User: The target is a PD-(D/E)XK nuclease domain-containing protein from Treponema.

Target sequence: ETSSFGRADCVLLNGNNVFIFEFKRDKSADEALQQIDEAKYAEQYKSSGKRIVKIGASFSTKERNLAEWKIVEE

Starting nanobody, numbered sequentially like the target: QVQLQESGGGLVQAGGSLRLSCAAAGRTSDIIIVGWFRQAPGKEREFVGTMFVLIGITYYADSVKGRFIISRDNAKNTVYLQMNSLKPEDTAVYYCAASLLGSRYTSKFDYWGQGTQVTVSS

A model of the two together, with the target as the first chain:
Amino acid sequence: ETSSFGRADCVLLNGNNVFIFEFKRDKSADEALQQIDEAKYAEQYKSSGKRIVKIGASFSTKERNLAEWKIVEE
Amino acid sequence: QVQLQESGGGLVQAGGSLRLSCAAAGRTSDIIIVGWFRQAPGKEREFVGTMFVLIGITYYADSVKGRFIISRDNAKNTVYLQMNSLKPEDTAVYYCAASLLGSRYTSKFDYWGQGTQVTVSS
């Protein structure tokens, strides 16, 4: 999976679901989700009838910890 | 809705090991993230680690990194916390928590277990 900004960190097809994960460093969960949308990572799956679930997450390099995440079902 | 139950706690000597289990029941296919937390008496609840259960990516607090390992058994809907090289300061009630599909809150766990006591003696 490739786009002008790179590719999604992980796409998992599991039964009737497509899970799209995007991880950022020192950003926000919303920024990660926005990248999924802007890069159209889900586009090829929209006609499949599968449930599309987006997960955006951000790691803090200062705290060395998962700082933020958000789960969005389409 | 999901029910979480921790088990495996007990008394262990410093330097020893213990494995906690977080068994999930109910709509377990909706679980996306499992977290482990702990709380010692009189202290704030402390983050221990998390796992994105579908892809196995884990994150740990600095205080346990290298000593604790989160793993999963999808067939049993169970997430484990392997605790090695235990220290007296690891003494606490340990909780597992889950964040699900449909959560309306950013970075919050929807369901929590009842907790299991871990006591590490000198």

Structures and outcomes alike come from computer prediction, not laboratory measurement.

What happens when the binder receives F52G and S107L?

Model: The variant ranks far worse, so the starting design remains the template. There, Phe52 in CDR2 nestles against target Phe21, Phe23, Ile55, Ala57 and Leu66, while Ser107 in CDR3 hydrogen-bonds to the backbone of target Trp69. The variant cannot be placed reliably. Losing the ring or crowding the hydrogen bonds could each be responsible.

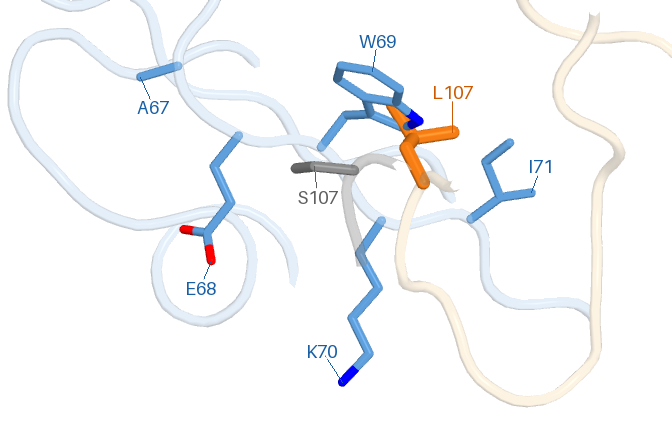
S107L overlaid on the earlier pose near target Glu68, Trp69 and Lys70, with the old side chain gray, the new one orange and target residues blue. Throughout, dashed lines are the polar contacts of just the one model drawn; the description keeps to bonds found in a majority of the models.

User: What about I57R with R104K?

Model: This pair is predicted to bind better and becomes the template. Arg57 in CDR2 rests on target Phe23, as isoleucine does, and CDR3 position 104 has no steady contact either way. Binder Leu101 gains contact with target Glu73, but the contacts offer no clear explanation.

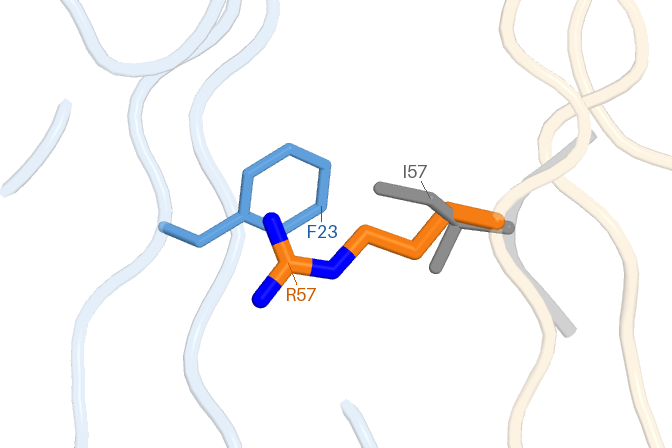
I57R beside target Phe23.

User: How do G102S and Y105S fare?

Model: They are predicted to be tolerated, ranking about level, and the template stays. In CDR3, position 102 loses a faint contact with target Glu73, while 105 begins to graze target Lys70 and Ile71. Hydrophobic contacts gained and lost elsewhere may cancel out.

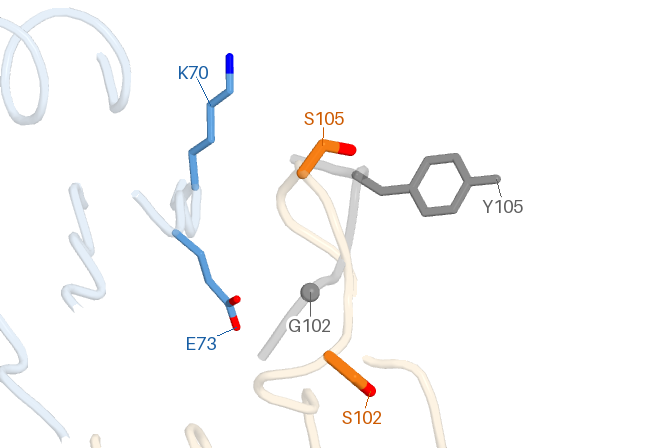
G102S and Y105S with target Lys70 and Glu73.

User: And a trial of Y105M and K108R?

Model: It is about equal by the score and is not adopted. Binder position 105 still has no steady partner, and Arg108, like the lysine, only brushes target Trp69. Both CDR3 side chains appear peripheral.

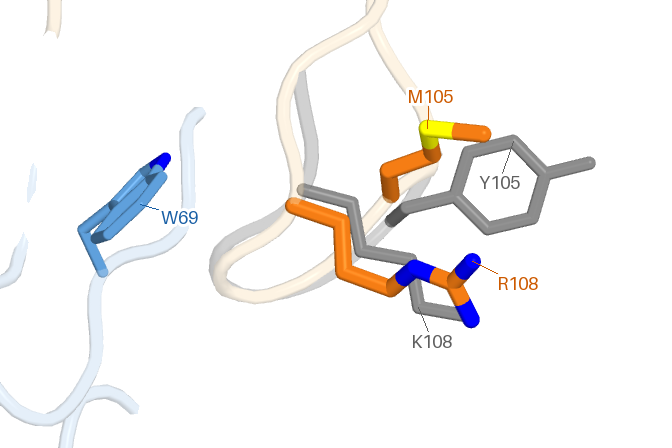
Y105M and K108R with target Trp69.

User: What do L100W and S103I do?

Model: They are expected to hurt, so the template stands. Both original CDR3 residues lightly touch target Ile71, and neither larger replacement finds a steady partner. Elsewhere, binder Asp30 gains a salt bridge to target Arg51, but binder Phe52 and Leu101 lose target Ala57 and Glu73, respectively. The added bulk may shift the fit.

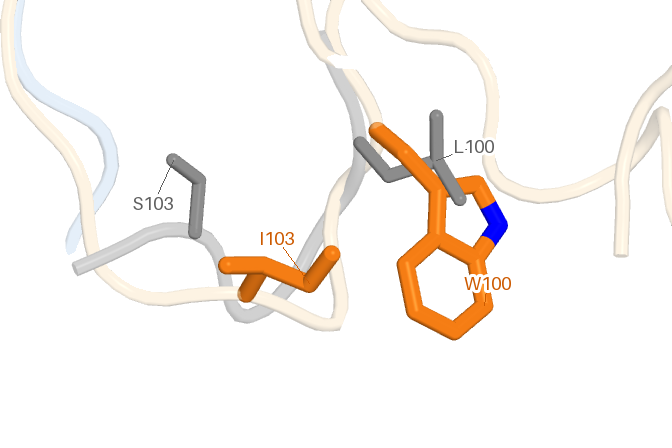
L100W and S103I, with no target residue near enough to draw.

User: How about I32G with S107N?

Model: That variant is far inferior by the score and is dropped. In the template, Ile32 in CDR1 lies against target Ile71, and binder Ser107 pairs with the target strand at Trp69. No dependable pose emerges. Glycine removes a hydrophobic side chain and asparagine may fit the strand poorly, but their effects cannot be separated.

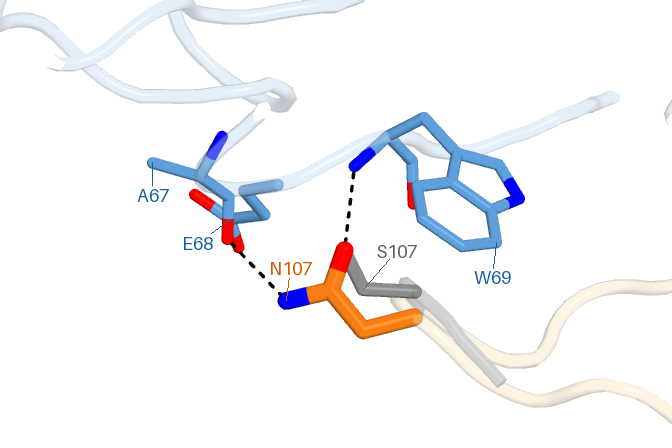
S107N near target Ala67, Glu68 and Trp69.

User: What comes of F52A and T106H?

Model: They are predicted to be very damaging and are not kept. The binding pose becomes uncertain. Alanine probably cannot fill the space binder Phe52 occupies among target Phe21, Phe23, Ile55 and Ala57, though replacing Thr106 in CDR3, which meets target Glu68, may also matter.

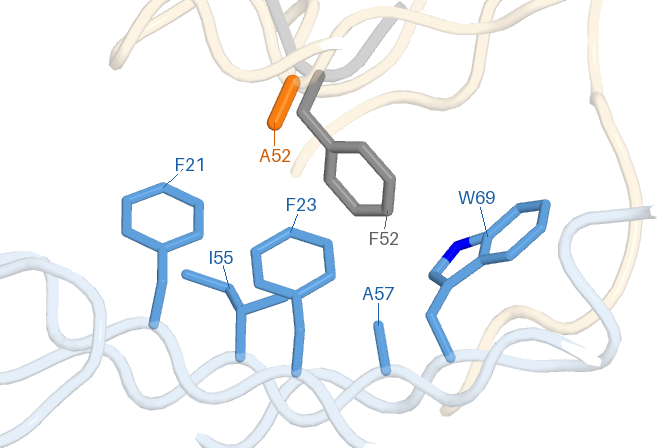
F52A among target Phe21, Phe23, Ile55, Ala57 and Trp69.

User: And F52A with R57K?

Model: This also ranks far worse, with no reliable pose, and the template is unchanged. Lysine preserves the charge of binder Arg57, which lies on target Phe23. Two large setbacks sharing F52A point toward the missing ring, although neither isolates it.

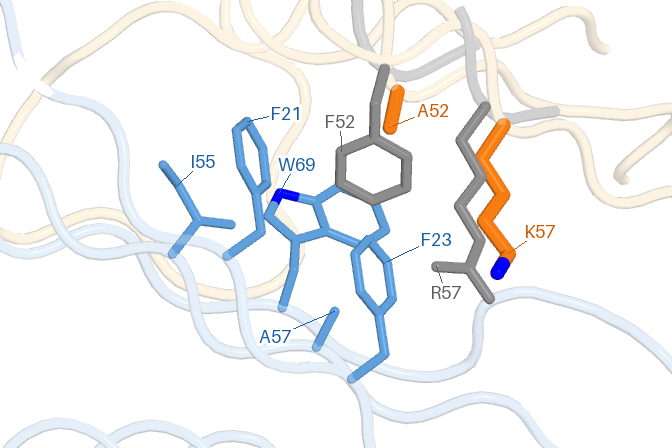
F52A and R57K with target Phe21, Phe23, Ile55 and Ala57.

User: What is the outcome of I33L and Y105S?

Model: The variant is superior by the score and becomes the template. Leu33 in CDR1 keeps isoleucine's contact with target Trp69 and also reaches target Leu66, perhaps because it branches farther from the backbone. Binder position 105 has no steady contact before or after. Better packing is a plausible reason, though the replacements come together.

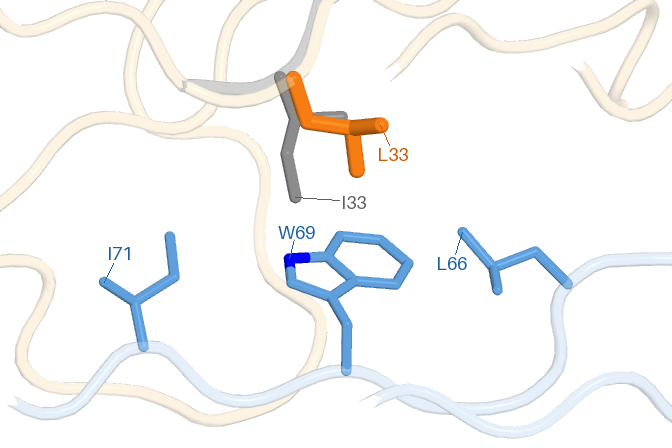
I33L beside target Leu66, Trp69 and Ile71.

User: How does R57N with S107G compare?

Model: It is predicted to bind far worse and is set aside. Binder Asn57 only skims target Phe23, where arginine packs. Binder Gly107 retains the backbone-to-backbone bond with target Trp69 but loses serine's packing and additional hydrogen bond, presumably made by the hydroxyl. Either site could account for the decline.

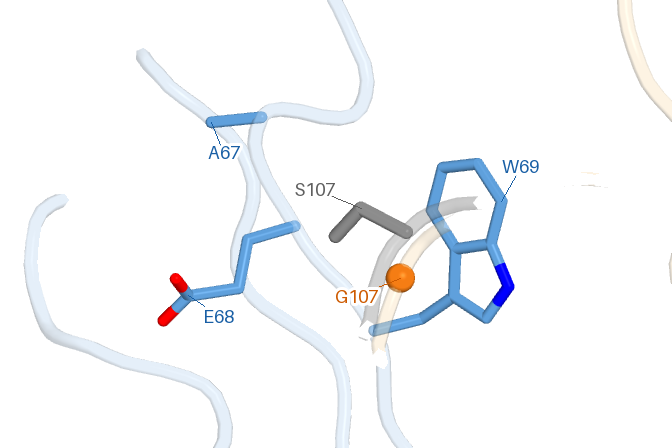
S107G near target Ala67, Glu68 and Trp69.

User: What about Y59D and S107A?

Model: They rank worse, so the template stays. Tyr59 in CDR2 spans target Phe23, Phe59 and Leu66, whereas aspartate keeps only Phe59. A short, charged side chain likely suits that nonpolar patch poorly. Binder Ala107 also loses serine's hydrogen bonds to target Trp69.

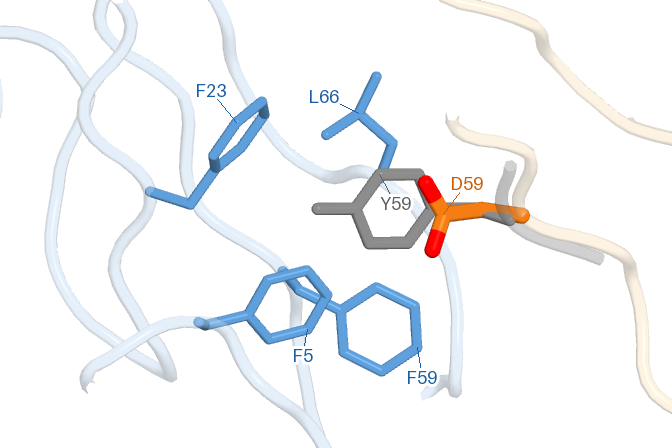
Y59D with target Phe5, Phe23, Phe59 and Leu66.

User: What happens with I32N and L101K?

Model: The pair is expected to hurt greatly and is discarded. In the template, Ile32 contacts target Phe19 and Ile71, and Leu101 in CDR3 contacts target Val53 and Glu73. The variant has no trustworthy pose, possibly because burying polar or charged groups against this largely hydrophobic surface is costly.

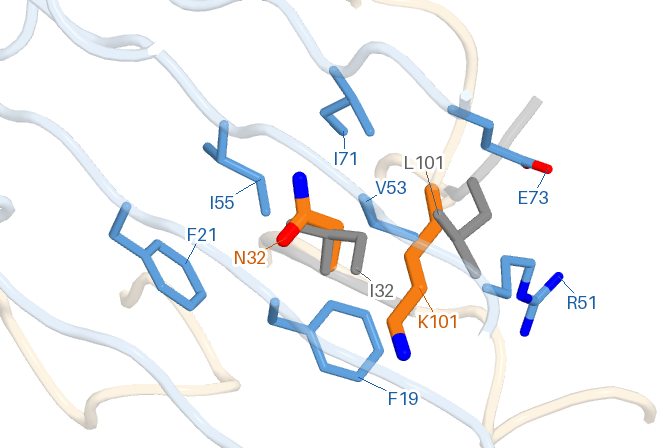
I32N and L101K overlaid on the earlier pose near target Phe19, Val53, Ile71 and Glu73.

User: And L101K with K108I?

Model: Predicted binding is again far worse, and the template holds. The variant cannot be positioned with confidence. Since binder Lys108 hardly reaches target Trp69, suspicion falls on the shared L101K, without proof. Lysine might seem a partner for target Glu73, but leucine's packing on target Val53 may matter more.

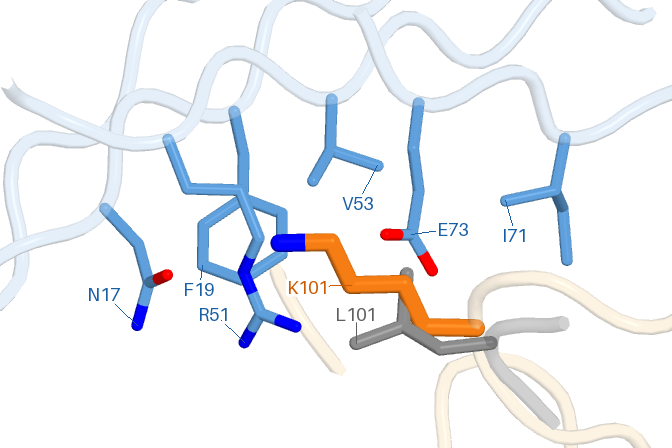
L101K overlaid on the earlier pose near target Arg51, Val53, Ile71 and Glu73.

User: How do L100Y and F109K fare?

Model: They are far inferior by the score and are not carried forward. In CDR3, Leu100 only grazes target Ile71, while Phe109 lies against target Trp69. Trading that aromatic contact for a charge is a plausible cause, but there is no dependable pose to check.

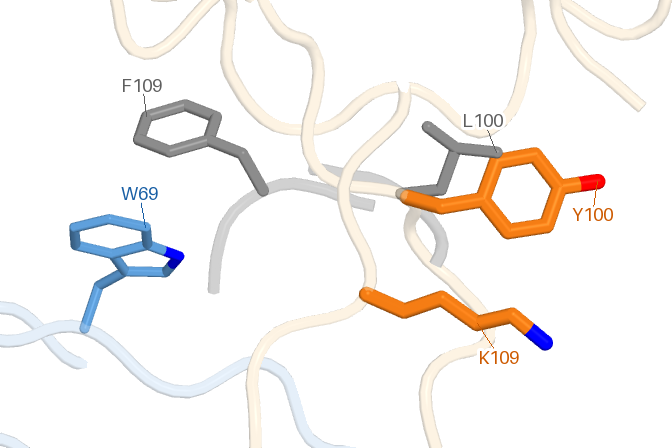
L100Y and F109K overlaid on the earlier pose with target Trp69.

User: What comes of F52Y with S107T?

Model: They rank far worse than the template and are not kept. Both look conservative, yet no reliable pose results. Tyrosine brings a hydroxyl into the hydrophobic surroundings of binder Phe52, and threonine adds a methyl where binder Ser107 meets target Trp69. Either site may lack room.

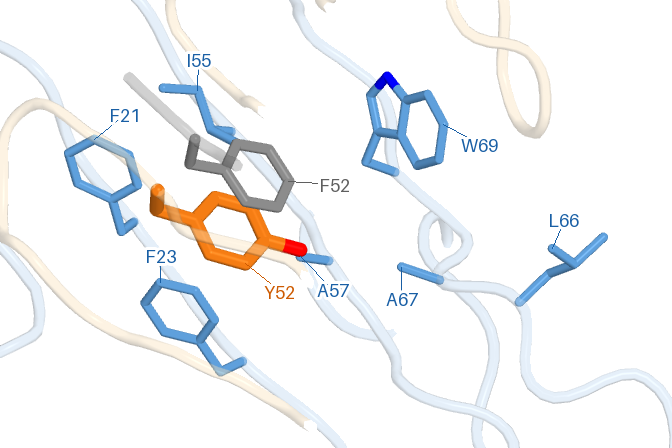
F52Y among target Phe21, Phe23, Ile55, Leu66 and Trp69.

User: What do S99P and D110G do?

Model: They are predicted to be advantageous, and both enter the template. In CDR3, Ser99 hydrogen-bonds to target Trp69, whereas proline packs against target Trp69 and Ile71. Binder position 110 has no steady contact either way. Binder Ile32 gains target Phe21 and Ile55, and binder Asp30 forms a salt bridge with target Arg51, though some contacts disappear, including binder Leu33 with target Leu66. Proline's nonpolar ring may suit this surface, and either replacement could reshape the loop.

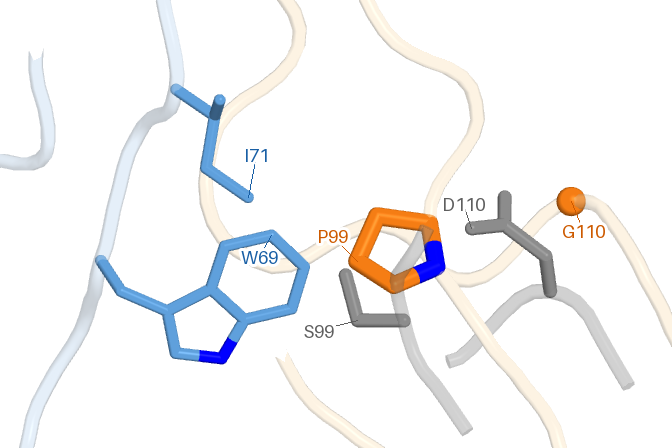
S99P and D110G with target Trp69 and Ile71.

User: What about Y59M and K104W?

Model: They are predicted to be very damaging, so the template stays. Binder Met59 keeps target Phe59 but exchanges target Leu66 for Asn65. In the template, binder Lys104 has a backbone hydrogen bond to target Lys70, which tryptophan loses while only brushing target Ile71 and Val72. A new backbone bond from binder Ser105 to target Ile71 apparently does not compensate.

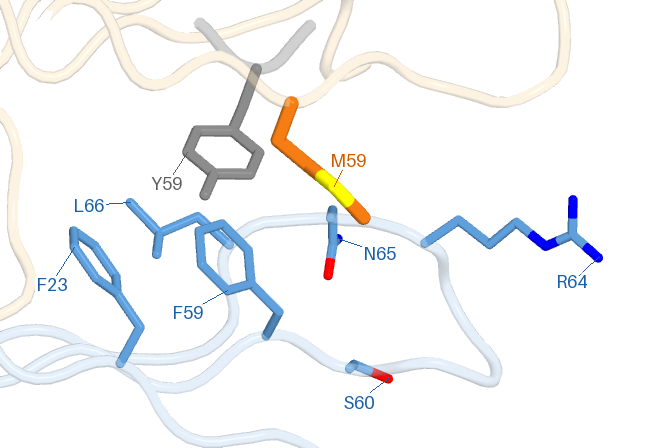
Y59M near target Phe23, Phe59, Asn65 and Leu66.

User: And Y59L with G102E?

Model: This pair ranks far worse and is dropped. Its pose is uncertain. Leucine may cover target Phe59 and Leu66 less well than tyrosine, while glutamate adds bulk and charge where binder Gly102 skims target Ile71.

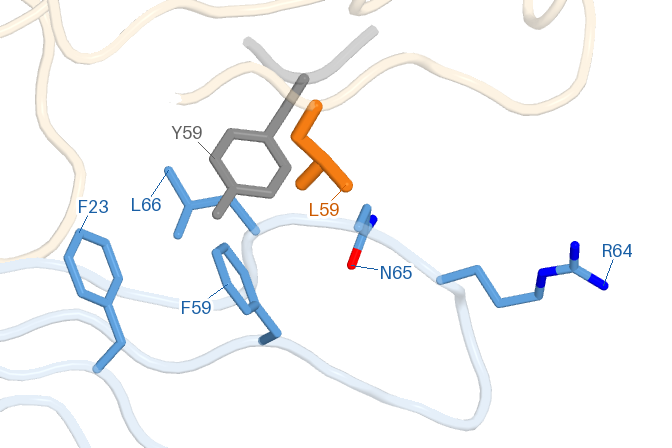
Y59L near target Phe23, Phe59 and Leu66.

User: How do I32L and F109M compare?

Model: They are predicted to bind far worse and are not adopted. Binder Leu32 keeps target Phe19, Ile55 and Ile71 but loses Phe21, and binder Met109 still meets target Trp69. Elsewhere, binder Tyr60 loses its backbone hydrogen bond to target Asn65. These modest shifts do not fully explain the drop, so exact shape may matter.

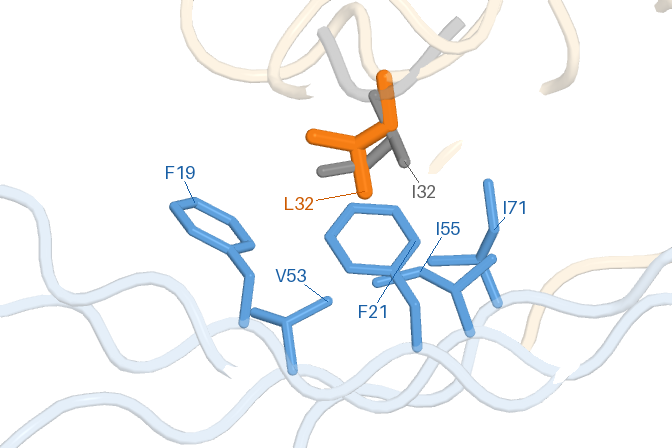
I32L among target Phe19, Phe21, Ile55 and Ile71.

User: Which design is best overall, and what does this target want?

Model: The best carries I33L, I57R, S99P, R104K, Y105S and D110G. It ranks far better than the start, with a moderately confident predicted interface.

Final sequence: QVQLQESGGGLVQAGGSLRLSCAAAGRTSDIILVGWFRQAPGKEREFVGTMFVLIGRTYYADSVKGRFIISRDNAKNTVYLQMNSLKPEDTAVYYCAAPLLGSKSTSKFGYWGQGTQVTVSS

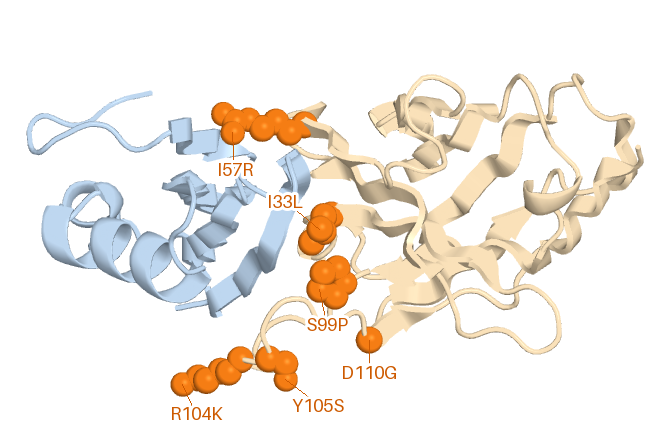
The final complex, with the target pale blue, the binder pale orange and side chains differing from the start as orange spheres.

The predictions favor closely fitted hydrophobic coverage of the target's strands, though paired replacements make each position's preference an inference. In CDR2, they favor Phe52 against target Phe23, Ile55, Leu66 and Trp69, aromatic Tyr59 against target Phe59 and Leu66, and a long Arg57 on target Phe23. Binder Leu54 and Ile55, never varied, cover target Phe19, Phe21 and Phe23.

Around target Trp69 and Ile71, they favor the binder's nonpolar Ile32, Leu33, Pro99, Leu101 and Phe109, with a small Ser107 hydrogen-bonding to the target backbone. Binder positions 105 and 108 appear more forgiving.

The predictions disfavor shrinking binder Phe52, replacing its Ser107 or Tyr59, and putting polar or charged side chains at its positions 32, 101 or 109. Even conservative replacements at the central contacts warrant caution.